# A minibinder against a KfrA DNA-binding domain

Let's begin with the surface our binder covers. A helix near the target's N-terminus and another further along the chain offer leucine, alanine and phenylalanine side chains, ringed by polar and charged groups. The target is a KfrA N-terminal DNA-binding domain-containing protein from Brevundimonas, and the binder is a helical protein of 65 residues.

Here is the target: MNRTQHVLLARALIDANGGVDACCKPVTRVERSQLYAYRDFNSGVYMPADVIDVLESRAKNPVYSQFLFSQMQAEPQTACVVQEAADVDEAANDVWRFIRHAAAEGRELTETEKREAERLLQRVDRENAELRAVLNMAAST

And here is the starting binder: SNGMTNAEYDRVVFAILELAKRGDDASPETHEEYLDFYAQLQALFADPDVSFEAIEALEERIRAA

The two are predicted to dock like this:
Amino acid sequence: MNRTQHVLLARALIDANGGVDACCKPVTRVERSQLYAYRDFNSGVYMPADVIDVLESRAKNPVYSQFLFSQMQAEPQTACVVQEAADVDEAANDVWRFIRHAAAEGRELTETEKREAERLLQRVDRENAELRAVLNMAAST
Amino acid sequence: SNGMTNAEYDRVVFAILELAKRGDDASPETHEEYLDFYAQLQALFADPDVSFEAIEALEERIRAA
């Protein structure tokens, strides 16, 4: 992973936490100026692993660690299978979050809410098909 | 209620990061290109009505760059 990728990941992780002001002390051990340095292509200062750990725990999306893991895979097909399975999980979780919110007062879903649930299920179906395609490609090799 | 999923967001971020593998000697102009793609992603992420097609189109532009 090169310097440019570190900076882009740091930007993504900080933004996932609500920006620089949401990530500085006391949330992490670092100051505002250090967080701005992690976002700067020319600073030469990388986000430390303990700061990454804290921010990923808060964001519920470990984008930095997921990218590092994808770069450490010895076989590309294994990385594809793990990533596609994670995509199925995220799409299914989006369905669950939507239904829980839409049904919160115990009332029936509206027709608009039913159509939205159908669109989200369509995303689950797509991700599932992509996982199956990767599994079939792996079996062929 | 509609909007980009976390999985879709991550997929686009990863496409930018794959493009940025070439970026160790990147010029300021090349860095601006990556930030422009990232800004386009943030605009889609903020849009509650974003379409699946708009997300795929951005991802394909990044992969083609």

Every structure and change in binding you will meet is computed, with nothing measured. Each mutant is built on the running best and compared with it.

## The face of binder helix 1

We start with p.Asp10Asn, where the binder's aspartate hydrogen-bonds to target Asn61. With this replacement in place, the target is predicted to be engaged better than by the starting design. Asparagine keeps that bond, adds one to target Gln66 and rests against target Val63. A neutral amide probably suits this partly nonpolar spot better than a charge. We carry it forward.

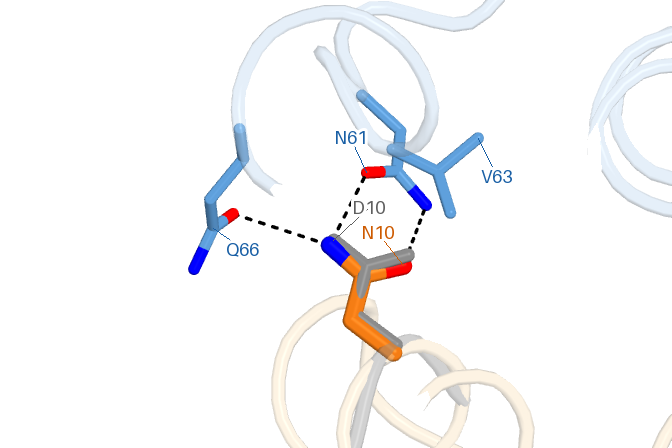
Here is p.Asp10Asn, old side chain gray and new orange, with target Asn61, Val63 and Gln66 in blue. Each close-up shows one of several predicted models, with close polar atoms joined by dashes; some don't hold up in repeat predictions, and the text doesn't count them.

Now take p.Phe14Met/p.Leu17Ser. The phenylalanine lies against target Gln66 and Phe67, the leucine among target Gln5, Leu8, Leu9 and Phe67. The predicted effect on binding is unfavorable. Methionine keeps the phenylalanine's partners, but serine loses the target leucines, and the binder shifts. Lost hydrophobic burial is a plausible cause, though we cannot separate the replacements.

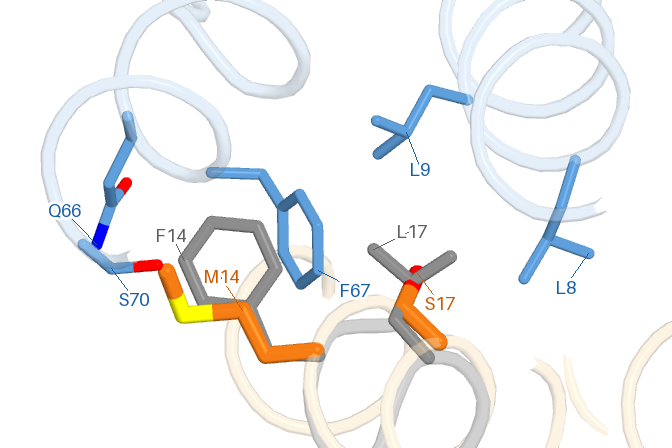
We see p.Phe14Met/p.Leu17Ser with target Leu8, Leu9, Gln66 and Phe67.

Binder Val13 touches target Ala12 and Val63. Introduce p.Val13Met and what you get is a predicted improvement in binding. Methionine keeps target Ala12 and trades Val63 for Leu8, so its longer, flexible chain may fit the target's first helix more snugly. This becomes the running best.

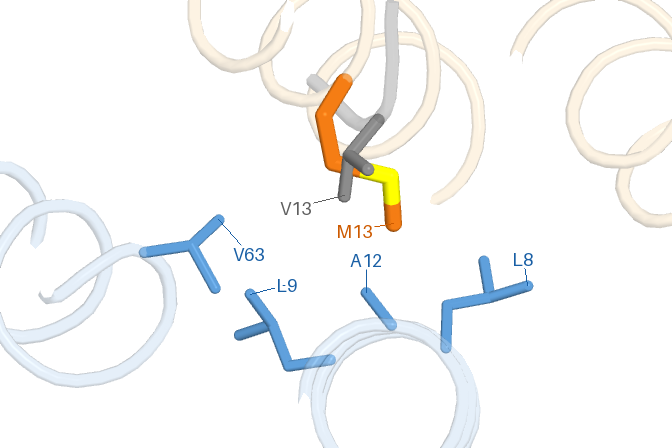
This is p.Val13Met with target Leu8, Leu9, Ala12 and Val63.

Next is p.Ala20Gln, at an alanine whose backbone hydrogen-bonds to target Asn2. Predicted binding, given this replacement, drops sharply. Glutamine leans on target Thr4 and the backbone bond disappears, suggesting that a longer side chain prevents a close approach.

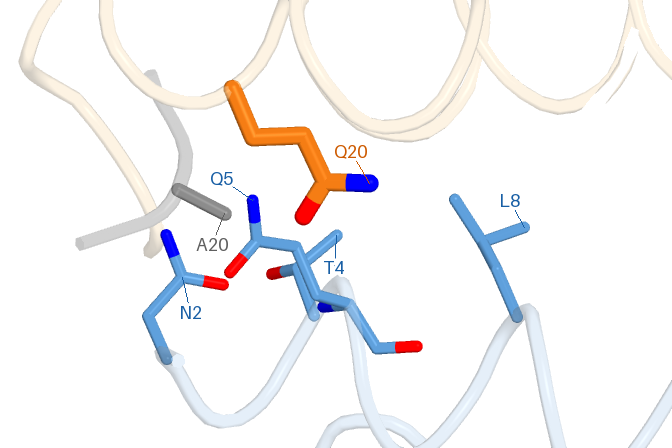
Target Asn2, Thr4, Gln5 and Leu8 accompany p.Ala20Gln.

With p.Leu17Tyr we return to the leucine nestled among target Gln5, Leu8, Leu9 and Phe67. For this mutant, binding is expected to decrease greatly relative to the running best. Tyrosine reaches target Met1 and hydrogen-bonds to target Gln71, but loses target Leu8, while binder Glu18 loses its own bond to that glutamine. The ring is probably too bulky, despite its new contacts.

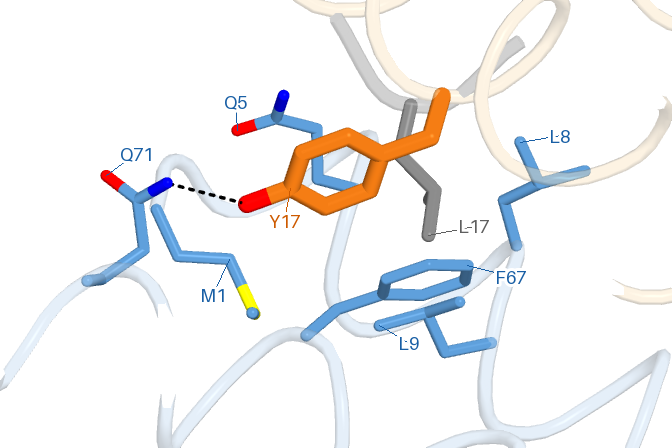
Here is p.Leu17Tyr among target Met1, Gln5, Leu8, Leu9, Phe67 and Gln71.

## The polar surroundings of helix 1

Binder Ala7 only grazes target Glu90. With p.Ala7Ser, the modelled binder appears to bind just as tightly. Serine finds no lasting partner, so its hydroxyl seems to add nothing. Like any mutant that merely ties, this one is set aside.

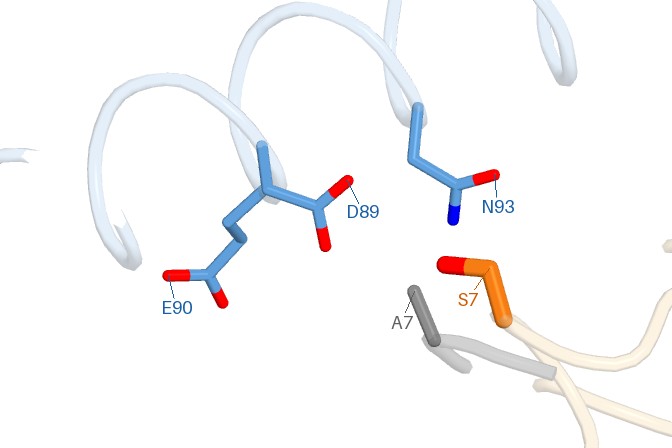
We see p.Ala7Ser with target Asp89, Glu90 and Asn93.

In the running best, binder Asn10 hydrogen-bonds to target Asn61 and touches target Val63. With p.Asn10Ser in place, the target is predicted to be engaged equally well. Serine gives up those contacts and bonds to target Gln66. Perhaps what matters here is being polar without aspartate's charge.

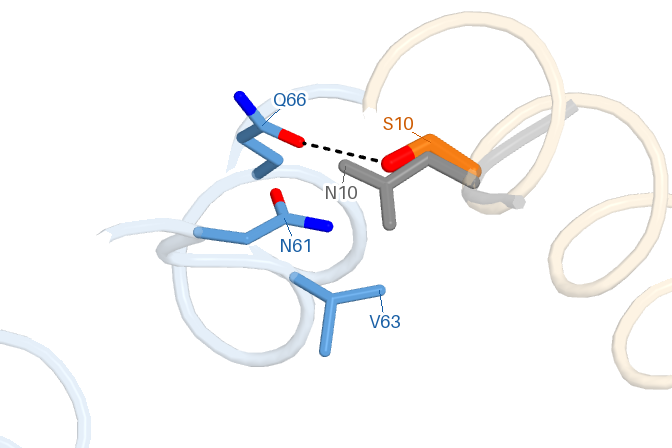
This is p.Asn10Ser with target Asn61, Val63 and Gln66.

Further along, p.Lys21Gln replaces a lysine that hydrogen-bonds to target Gln71. The computed effect on binding is null. Glutamine only brushes target Asn2, Gln5 and Gln71, and binder Glu18 also lets go of target Gln71. These bonds may be worth little because water competes for them.

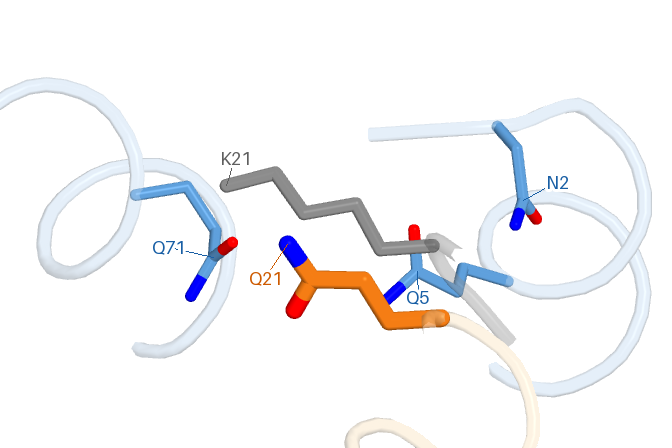
Target Asn2, Gln5 and Gln71 accompany p.Lys21Gln.

Binder Glu8 forms a salt bridge with target Arg97 but sits near the target's acidic Glu90 and Asp94. Introduce p.Glu8Asp and you get no shift in predicted binding. The shorter aspartate makes no persistent contact, so losing attraction and repulsion together may cancel out.

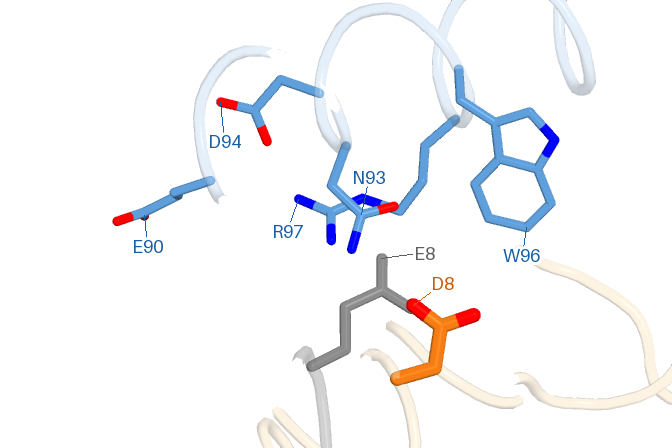
Here is p.Glu8Asp with target Glu90, Asp94 and Arg97.

## The flanks, on binder helices 3 and 1

On helix 3, p.Glu56Leu replaces a glutamate that lies along target Arg123 in a salt bridge. Predicted binding stays level. Leucine settles against target Asp94 and Leu120, and binder Arg11 gains a salt bridge to that aspartate. It looks like an even trade.

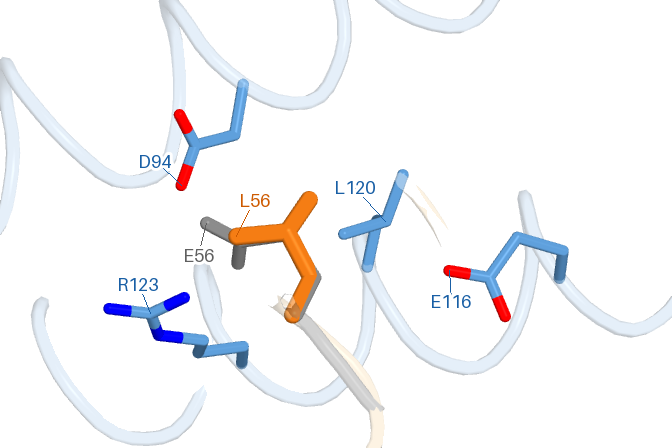
We see p.Glu56Leu with target Asp94, Glu116, Leu120 and Arg123.

Back on helix 1, binder Glu18 hydrogen-bonds to target Gln71. Once we make p.Glu18Asp, binding is expected to stay level with the running best. Aspartate loses the bond and just skims target Phe67. The binder shifts, and its Arg11 pairs with target Glu130. Again, the bond to target Gln71 seems dispensable.

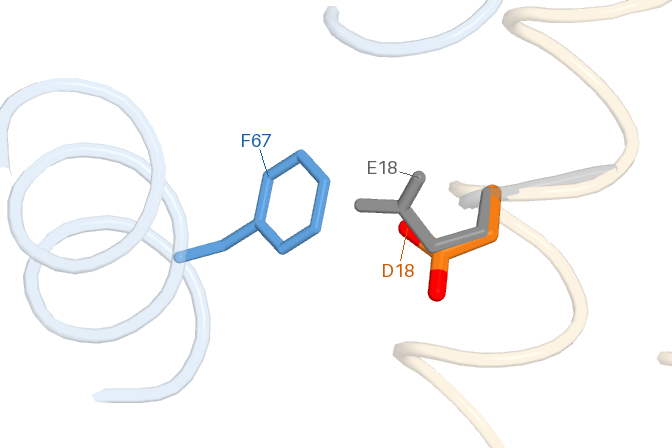
This is p.Glu18Asp beside target Phe67.

Binder Phe52, on helix 3, rests on target Asp94 and Leu120. With p.Phe52Asn, the modelled binder appears to hold on just as tightly. Asparagine has no stable partner, and binder Glu56 loses its salt bridge to target Arg123. This flank probably contributes little.

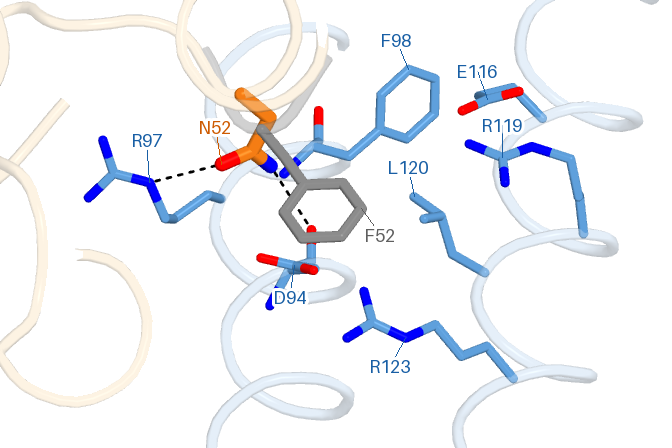
Target Asp94, Leu120 and Arg123 accompany p.Phe52Asn.

## Where helix 1 meets the target's N-terminal end

Consider p.Ala20His, again at the alanine whose backbone bonds to target Asn2. With histidine in place, the target is predicted to be engaged worse than by the running best. The bond is lost, and the new residue scarcely reaches target Gln5. As with glutamine, size is the likely trouble.

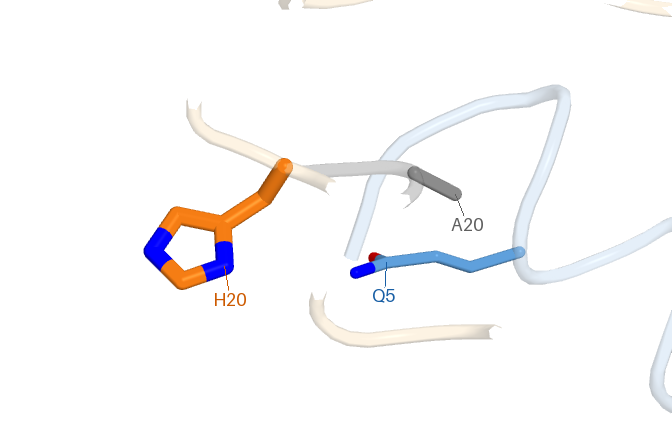
Here is p.Ala20His beside target Gln5.

In p.Phe14Glu/p.Leu17Ile, we replace the phenylalanine on target Gln66 and Phe67, and the leucine among target Gln5, Leu8, Leu9 and Phe67. The predicted effect is strongly unfavorable. Glutamate still touches target Phe67 and bonds to target Ser70. Isoleucine loses target Leu9 and the backbone bond to target Gln5, and the binder moves. A charge beside an aromatic ring, branching close to the backbone, or both could be responsible.

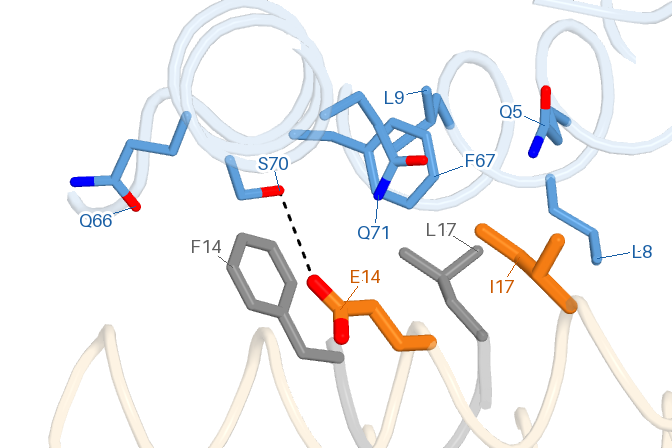
We see p.Phe14Glu/p.Leu17Ile with target Gln5, Leu8, Leu9, Phe67 and Ser70.

## Around the perimeter of the interface

The binder's own Asn2, in its opening loop, has only glancing contact with target Arg97 and His101. Introduce p.Asn2Arg and you get no predicted shift in binding. Arginine merely grazes target Arg97, so the position is probably too peripheral to matter.

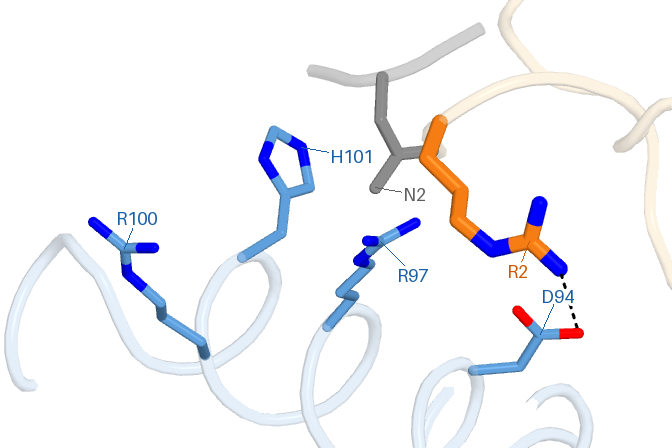
This is p.Asn2Arg with target Asp94, Arg97, Arg100 and His101.

Now take p.Tyr34Leu/p.Glu56Arg. The tyrosine, on helix 2, touches target Thr4 and Leu8, and the glutamate pairs with target Arg123. Predicted binding, given both replacements, rises. Leucine keeps only target Leu8, and arginine has no lasting contact. Meanwhile, Asp25 in a binder loop settles against target Asn2 and hydrogen-bonds with target Thr4. The smaller leucine may let that loop approach, but neither replacement is tested alone, so neither gets the credit. Both go forward.

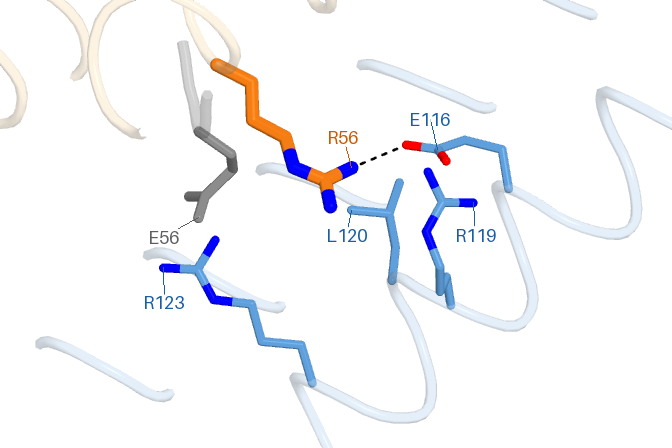
Target Glu116, Arg119, Leu120 and Arg123 accompany p.Glu56Arg.

In p.Ala20Ile/p.Phe52Asn, we change the alanine bonded to target Asn2 and the phenylalanine resting on target Asp94. For this mutant, binding is expected to decrease relative to the running best. Isoleucine presses on target Thr4 and Gln5, asparagine finds no partner, and the binder shifts, loosening the hold of its Asp25. Since p.Phe52Asn alone is neutral in the previous running best, crowding by isoleucine is the likelier cause.

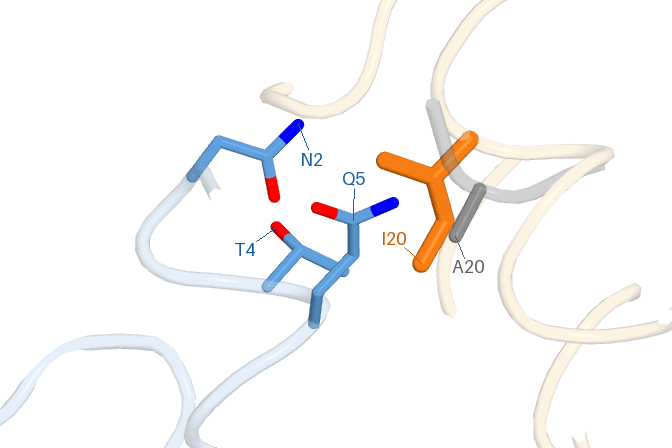
Here is p.Ala20Ile with target Asn2, Thr4 and Gln5.

## The whole interface

The overall best carries p.Asp10Asn/p.Val13Met/p.Tyr34Leu/p.Glu56Arg. It is predicted to bind far better than the start, with a confidently modelled interface.

Its sequence is: SNGMTNAEYNRVMFAILELAKRGDDASPETHEELLDFYAQLQALFADPDVSFEAIRALEERIRAA

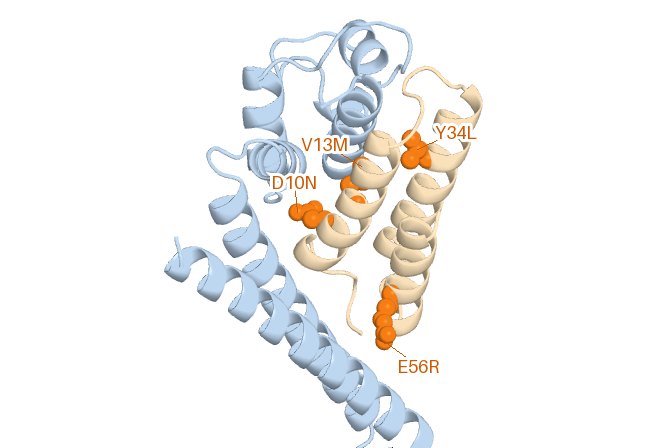
The final complex has the target pale blue, the binder pale orange and the changed side chains as orange spheres.

So what does this target want? The predictions favor a hydrophobic face on binder helix 1: Met13 against target Leu8 and Ala12, Phe14 against target Gln66 and Phe67, and Leu17 among target Leu8, Leu9 and Phe67. They favor a neutral polar residue at binder position 10, asparagine or serine, and a small alanine at 20.

The best design also has binder Leu34, favored in company with Arg56, and binder Asp25 holding the target's N-terminal end. Binder His31, Leu35 and Tyr38 cover target Phe41, Arg11 and Asp15, though no mutant tests them. Binder positions 2, 7, 8, 18, 21, 52 and 56 tolerate the single replacements tried.

The predictions argue against aspartate at binder position 10, bulk at 20, tyrosine at 17, and either paired change at 14 and 17. They favor preserving the close fit of helix 1 over adding contacts around it.